Designing a minibinder against a molybdate transport regulator

The surface our binder covers is a broad stretch of helices, strands and loops, where aromatic and aliphatic side chains lie among many arginines and lysines. It belongs to the molybdate transport system regulatory protein of Humidesulfovibrio mexicanus. Every structure and every effect on binding here is computed, not measured.

The target sequence is: MTTRALPSGPDGSTTGPEKSPLHPTGFPSPTIRLHLWLESQGEVFFGIGRAQLLFCIKQHGSLRQAAKALGMGYRAAWGKLQRTEQALGLKLVESRGQRRDGVRLTPEGEELADTFQVWFEAVERCAEASANSLFPFKVARFSNPTT

The starting minibinder, 94 residues long, is: MSLFDNPSGFDPFDPDYFSEDDEDTLESFLEVLDANADKFTPEQRRTLREAAEIDIEAGFKALFSLLILIDGGGSPEEIDAHFADVREYIRRNR

Here is the predicted structure of the unmutated complex.
Amino acid sequence: MTTRALPSGPDGSTTGPEKSPLHPTGFPSPTIRLHLWLESQGEVFFGIGRAQLLFCIKQHGSLRQAAKALGMGYRAAWGKLQRTEQALGLKLVESRGQRRDGVRLTPEGEELADTFQVWFEAVERCAEASANSLFPFKVARFSNPTT
Amino acid sequence: MSLFDNPSGFDPFDPDYFSEDDEDTLESFLEVLDANADKFTPEQRRTLREAAEIDIEAGFKALFSLLILIDGGGSPEEIDAHFADVREYIRRNR
């Protein structure tokens, strides 16, 4: 069951929205798009791009490979991470302790990326619930297509 | 599938999104190297520059790997071993 129960109450109250405006029932639900990021001193401090980069670093063990997988400039990816680290006074990425060029997330880097994802998804769910409560039509969350 | 599970970077309107349009050039490599010059000996700087002259991506890989290692408190032995790997790369690709 993908819809909530009908709003009619047994207490005799008239419930449910006013008659929908001009939107036909065959209209696909619009989707919500959200842009969330944090700023420090007027600059982007952390957002979806850096979160995705950290997850890809965890997956690839390499900043270069992670940036390439995301279609990001390697130098730009390094610079953005460095700025976040400087602002926090914390390391997000560290050497694997070998002489190789491998890297891994620090515990702080993993926590930051995970926390941002949890936050983003919580806000997205709130936006979806609020929109469906207020608009006379259904609204869906945005999701990437699956192939 | 969430944006976090499939990070294609397909939302160009997000201000934390960025593209591959940044150029990796010898000039930009030297800017990063010069900004961190106090972390390397003159010989080490020549080695890093030489790697970048062969292949700019190899140069950035070596430079960023060493900066991450040094900033993370890597031992002199670990740093020397990394430079040995860079010199071997140069020798094979010269």
């Amino acid at each position: 069951m993908t819809t909530r129960a009908l709003p009619s109450g047994p207490d005799g109250s008239t419930t449910g929205p006013e008659k929908s405006p001009l939107h036909p029932t065959g209209f696909p639900s619009p989707t919500i798009r959200l842009h969330l990021w944090l700023e420090s001193q007027g600059e982007v401090f952390f957002g979806i791009g850096r979160a995705q980069l950290l997850f890809c670093i965890k997956q690839h063990g390499s900043l270069r490979q992670a940036a390439k997988a995301l279609g990001m400039g390697y130098r730009a990816a390094w610079g953005k991470l460095q700025r976040t680290e400087q602002a926090l006074g914390l390391k997000l990425v560290e050497s694997r302790g070998q002489r190789r060029d491998g890297v891994r997330l620090t515990p702080e880097g993993e926590e930051l990326a995970d926390t941002f994802q949890v936050w983003f998804e919580a806000v997205e769910r709130c936006a979806e619930a609020s929109a469906n409560s207020l608009f006379p039509f259904k609204v869906a969350r945005f999701s990437n297509p699956t192939t | 599938m969430s944006l976090f599970d499939n990070p294609s970077g397909f939302d160009p309107f997000d201000p934390d999104y960025f593209s591959e349009d940044d150029e990796d050039t010898l000039e930009s490599f030297l800017e990063v190297l010069d900004a961190n010059a106090d972390k390397f000996t003159p010989e080490q700087r020549r080695t890093l520059r030489e790697a970048a002259e062969i292949d700019i991506e190899a140069g950035f890989k070596a430079l960023f790997s060493l900066l991450i290692l040094i900033d993370g408190g890597g031992s002199p032995e670990e740093i020397d071993a990394h430079f040995a790997d860079v010199r071997e790369y140069i020798r094979r690709n010269r």

The binder meets the target through a long N-terminal loop and the helices that follow. Each round mutates the running best, and its mutations carry forward only if the prediction improves.

We begin with L to I at position 3, where the binder's loop rests against target I48, F120 and F142 and its backbone hydrogen bonds to Q52. Would this give us a better binder? No, the prediction is an equivalent one, and leucine stays. Isoleucine makes the same contacts, which suggests that this greasy patch accepts either shape.

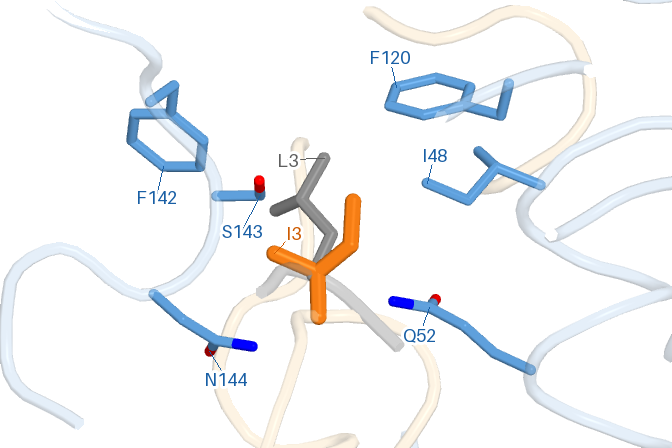
L to I at position 3, with the old side chain gray, the new one orange, and target residues including I48, Q52, F120 and F142 blue. Only one of the repeated predictions is pictured each time, with dashes for its possible hydrogen bonds; the text follows the consensus of the predictions, so the two can differ.

Take D to A at position 24, a loop residue grazing target Y74 and R75, with A to L at position 81, which has no lasting target contact from helix 4. How does the interaction change? It is predicted to weaken. The binder can no longer be placed reliably, so we have no contacts to explain the loss.

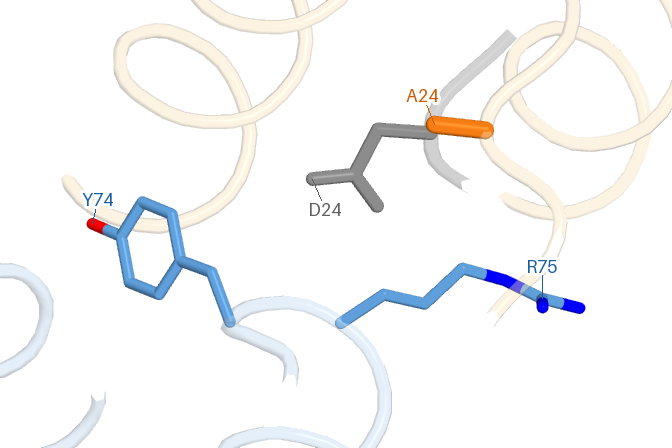
D to A at position 24, with target Y74 and R75.

The binder's loop residue D16 lies against target V44, hydrogen bonds to the backbone of G47, G49 and R50, and forms a salt bridge with R50. Is D to G at position 16 an improvement? No, it is a predicted regression, with no dependable bound arrangement. The carboxylate probably anchors the loop, and glycine removes it while adding flexibility.

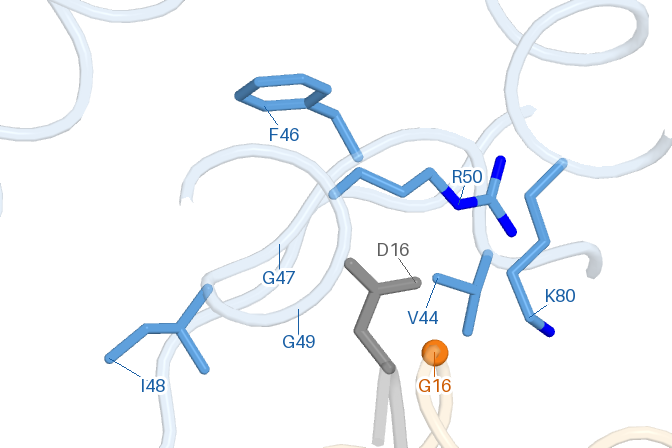
D to G at position 16, with target V44, G47, G49 and R50.

Now combine L to Y at position 3, on the greasy patch, E to K at position 20, whose backbone bonds to target G71, and K to R at position 61, which pairs with target D101 from helix 3. Would we get a better binder? No, an equivalent one is expected, so none is kept. Tyrosine adds a hydrogen bond to the target's L34 backbone, lysine lets go of G71, and arginine holds D101 but sits near the target's positive R64. Gains and losses may cancel.

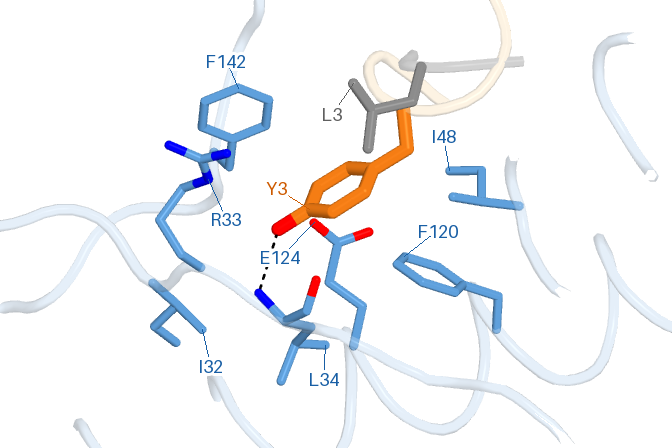
L to Y at position 3, with target L34, I48, F120 and F142.

The next round makes E to A at position 20, beside target G71; V to A at position 32, where helix 1 meets target R75 and W78; and D to S at position 85, where helix 4 brushes target R99. What happens to the interaction? It is computed to diminish, and the binder's placement becomes uncertain. Lost packing or lost negative charge could be responsible, but we cannot separate them.

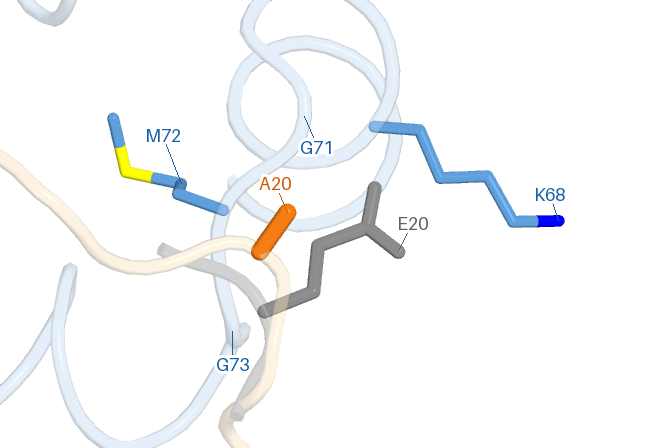
E to A at position 20, with target K68, G71, M72 and G73.

Consider S to Y at position 8 in the loop and A to E at position 58 in helix 3, both sites without a steady partner, plus F to L at position 60, which leans on target Y74 and R75. Does binding improve? Yes, the prediction improves, and this becomes the running best. Tyrosine reaches target F142, glutamate pairs with target R100, and leucine retains Y74. The new contacts may outweigh some lost packing by binder F4 and P7, though no single mutation can claim the gain.

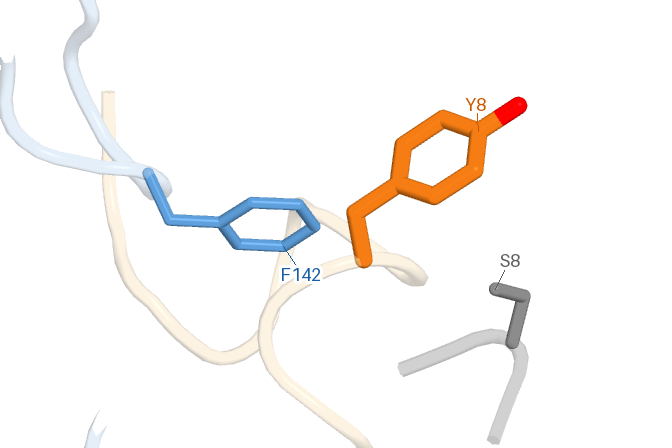
S to Y at position 8 beside target F142, with the old binder laid onto the new pose.

In the binder's loop, M1 touches target S143 and F13 skims target H35. Would M to P at position 1 with F to N at position 13 make a better binder? Yes, a better one is predicted, and both carry forward. Neither new residue holds on to the target. Binder V32 gains packing against target W78 while other contacts fade, leaving the improvement without a clear explanation.

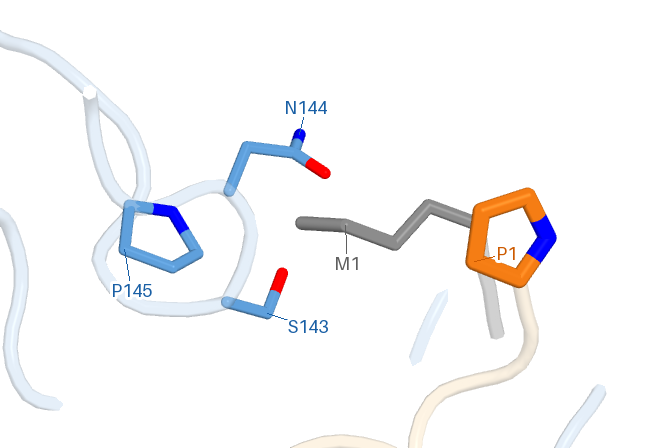
M to P at position 1, with target S143, N144 and P145.

Staying in the loop, we have F to Y at position 10, P to D at position 15 and F to Y at position 18, where the old residues touch target L70, W37 and M72, respectively. How is the interaction altered? It is diminished in the prediction, and the running best stands. Neither tyrosine settles against the target, and aspartate, though still on W37, comes close to the target's E39. Lost packing and charge repulsion are both plausible costs.

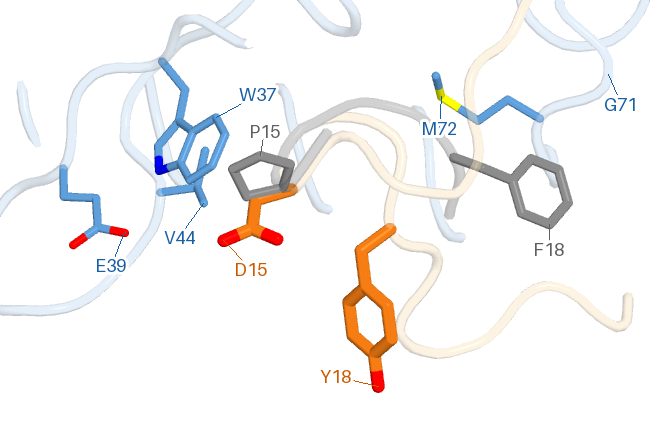
F to Y at position 18 and P to D at position 15, with target W37, E39 and M72.

Is L to H at position 3, now against target I48 and F120, an improvement when paired with P to K at position 15, on target W37? No, modelled binding regresses. Both new residues keep those partners, but binder Y8 loses its hold on target I48, F120 and F142. Perhaps histidine disturbs the patch, or perhaps the loop needs proline's stiffness, since both rounds replacing P15 fare worse.

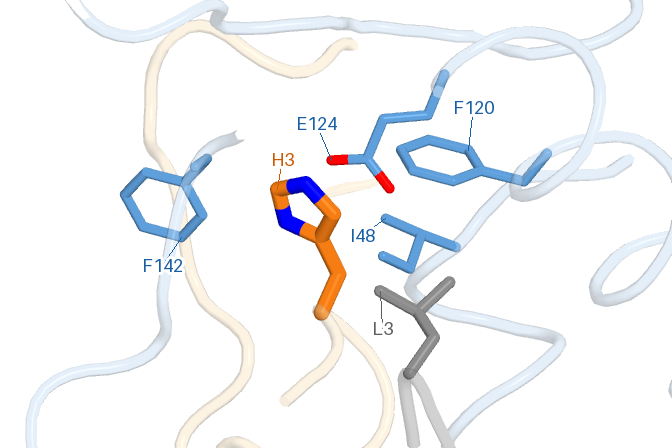
L to H at position 3 among target I48, F120, E124 and F142, with the old binder laid onto the new pose.

Suppose L to I at position 3, on that same patch, comes with F to A at position 18, whose ring lies on target M72. Would this be a better binder to order? Yes, by prediction, and it becomes the running best. Alanine only grazes target K80, but binder Y17 now settles against target G49 and M72, and the backbones of binder I3 and D16 bond to target Q52 and K80, respectively. Since isoleucine alone made no difference earlier, the likelier cause is that removing the ring lets the loop reseat.

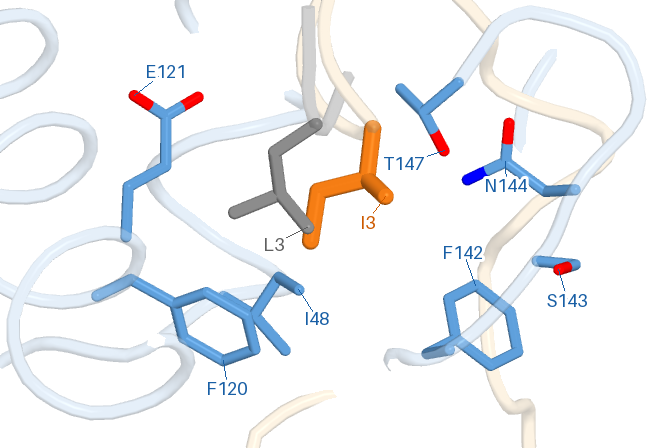
L to I at position 3, with target I48, F120 and F142.

Binder I68, in helix 3, lies across the target's strand residues E94, S95 and V103, while binder D85 just reaches target R100. What do I to L at position 68 and D to A at position 85 do to the interaction? They are predicted to diminish it and are dropped. Leucine trades target E94 for V93, and alanine has no partner. Either the altered fit or the missing charge could matter.

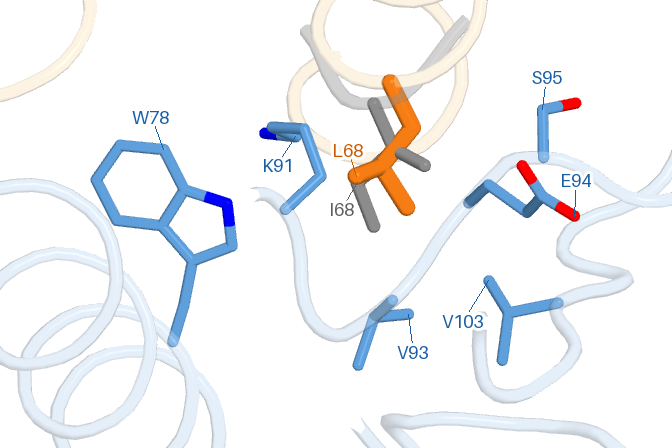
I to L at position 68, with target V93, E94, S95 and V103.

Back in the loop, take N to P at position 6, in light contact with target Q52, and Y to W at position 17, which touches target G49 and M72 and hydrogen bonds to Q52. Is this an improvement? No, computed binding is neither better nor worse, so neither is kept. Proline makes no stable contact, while tryptophan gives up the hydrogen bond and lies against target G49 and L70, apparently an even exchange.

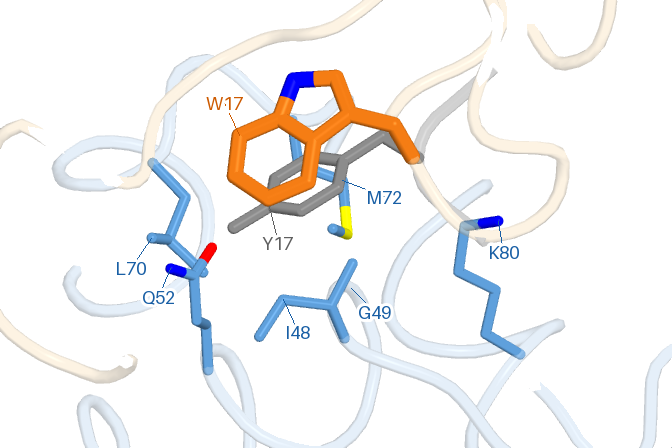
Y to W at position 17, with target G49, Q52, L70 and M72.

Binder F4 nestles against the target's helical residues A51, F55 and Q117. Would F to L at position 4 give us a better binder? No, we expect an equivalent one, and phenylalanine remains. Leucine keeps these partners and adds target A113, suggesting that hydrophobic bulk serves here without an aromatic ring.

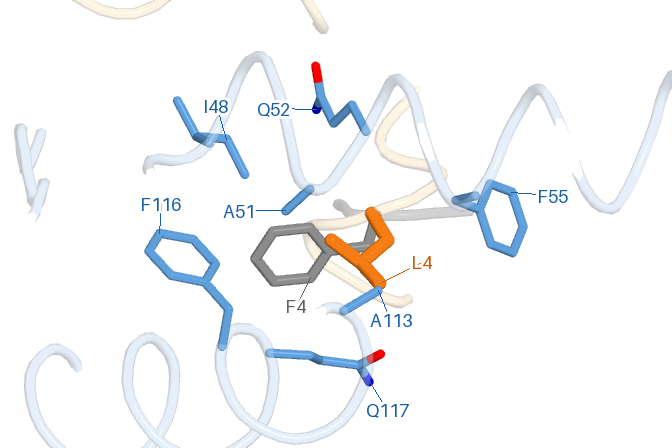
F to L at position 4, with target A51, F55, A113 and Q117.

In helix 3, binder K61 touches target Y74 and D101 and sits close to target R64 and R100. How does K to D at position 61 alter the interaction? It is predicted to enhance it, giving a new running best. Aspartate lies against target R64, hydrogen bonds to Y74 and forms a salt bridge with R99, while binder E58 now pairs with R64 and R99. Reversing the charge probably turns repulsion into attraction, which fits the lack of gain when the earlier arginine kept this site positive.

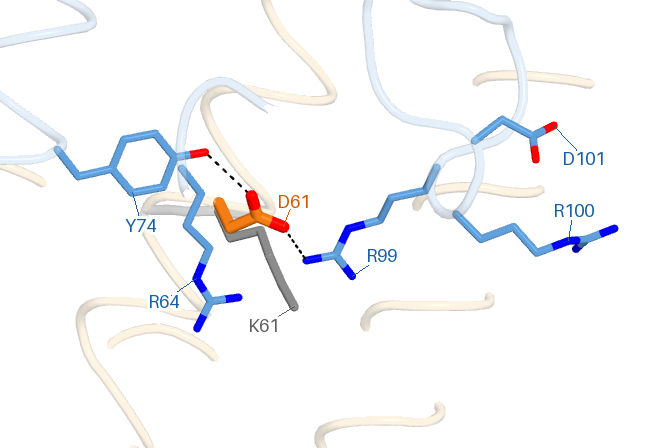
K to D at position 61, with target R64, Y74, R99, R100 and D101.

Does N to L at position 6, the loop site that brushes target Q52, improve binding? No, the prediction is about level, and asparagine stays. Leucine does find target A69 and L70, but proline also came with no change, so this position seems to contribute little.

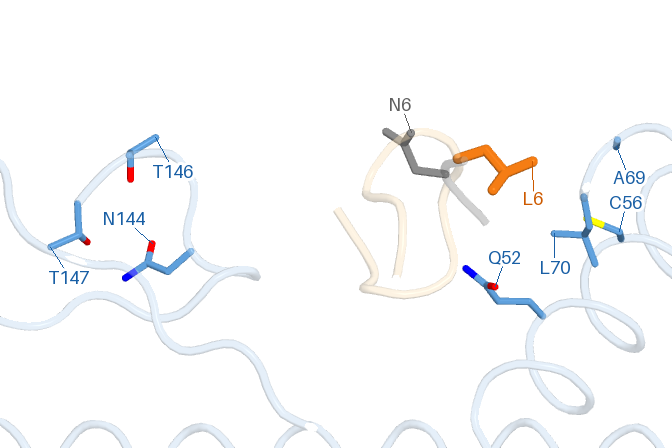
N to L at position 6, with target Q52, A69 and L70.

Binder D85, in helix 4, makes only glancing contact with target R99. Would D to L at position 85 yield a better binder? No, a worse one is predicted. Leucine skims target Q98 and R100, and binder E58 and D61 lose their salt bridges to R99, although E58 picks up R100. Serine and alanine here also appeared in losing designs, so the negative charge may help hold this basic target loop in place.

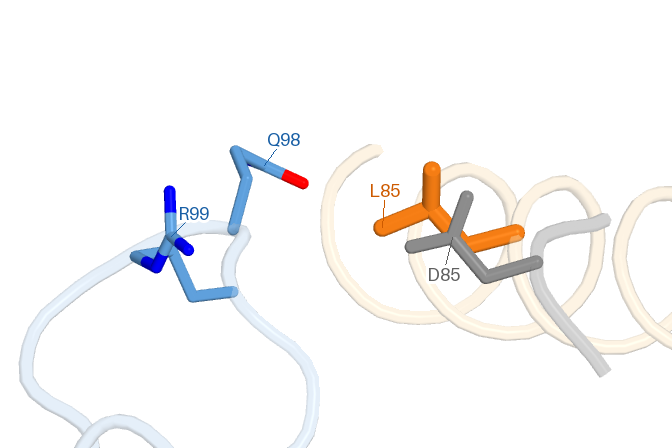
D to L at position 85, with target Q98 and R99.

Also in helix 4, binder E78 rests on target G97. What does E to N at position 78 do to the interaction? It leaves it essentially unaltered in the prediction, and glutamate stays. Asparagine touches the same glycine, so this contact probably needs no charge.

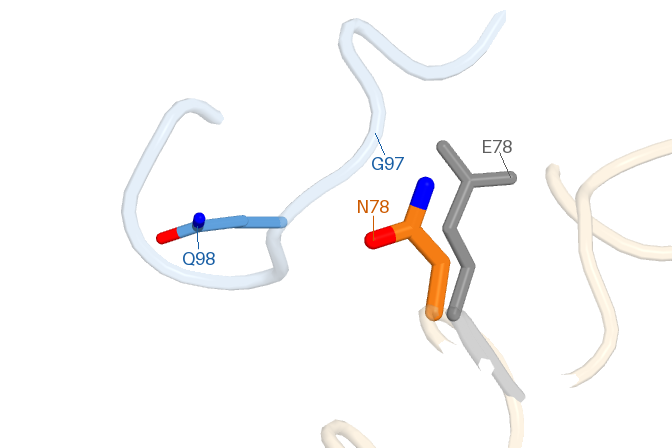
E to N at position 78, with target G97 and Q98.

The best design overall is the one that gained D61, and it also carries P1, I3, Y8, N13, A18, E58 and L60. It is predicted to bind far better than the start, with a confidently modelled interface.

Its sequence is: PSIFDNPYGFDPNDPDYASEDDEDTLESFLEVLDANADKFTPEQRRTLREAAEIDIEEGLDALFSLLILIDGGGSPEEIDAHFADVREYIRRNR

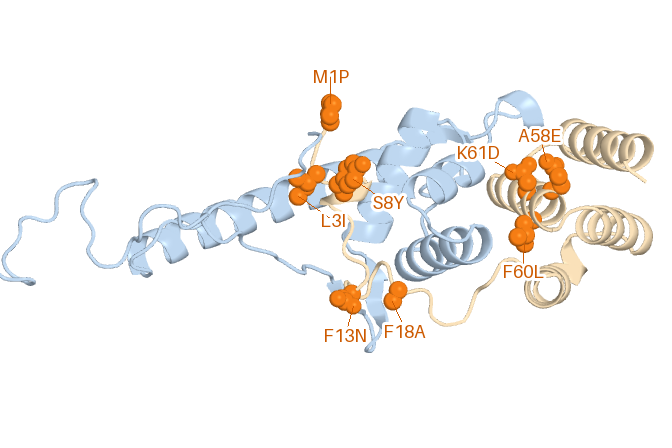
The whole final complex, with the target pale blue, the binder pale orange, and side chains that differ from the start as orange spheres.

So what does this target want? The predictions favor acidic side chains facing its basic ones. Binder D16 appears to anchor the loop at target G47, G49 and R50, and binder E57, E58 and D61 engage the region of target R64 and R99, with D85 nearby. Single mutations support the aspartates at 16, 61 and 85.

The predictions also favor designs with hydrophobic side chains against the target's patch around I48, F55 and F120: leucine or isoleucine at binder position 3, and phenylalanine or leucine at 4. An aromatic residue at 17 beside a small one at 18 seems to suit the surface near target G49 and M72. In the modelled helices, binder V32, L60, F64 and L67 cover the region of target Y74, R75 and W78, and binder I68 covers the strands, though none of these is tested alone.

What the predictions argue against is removing the aspartate at binder position 16 or 85, keeping a positive charge at 61 and, less certainly, replacing the proline at 15.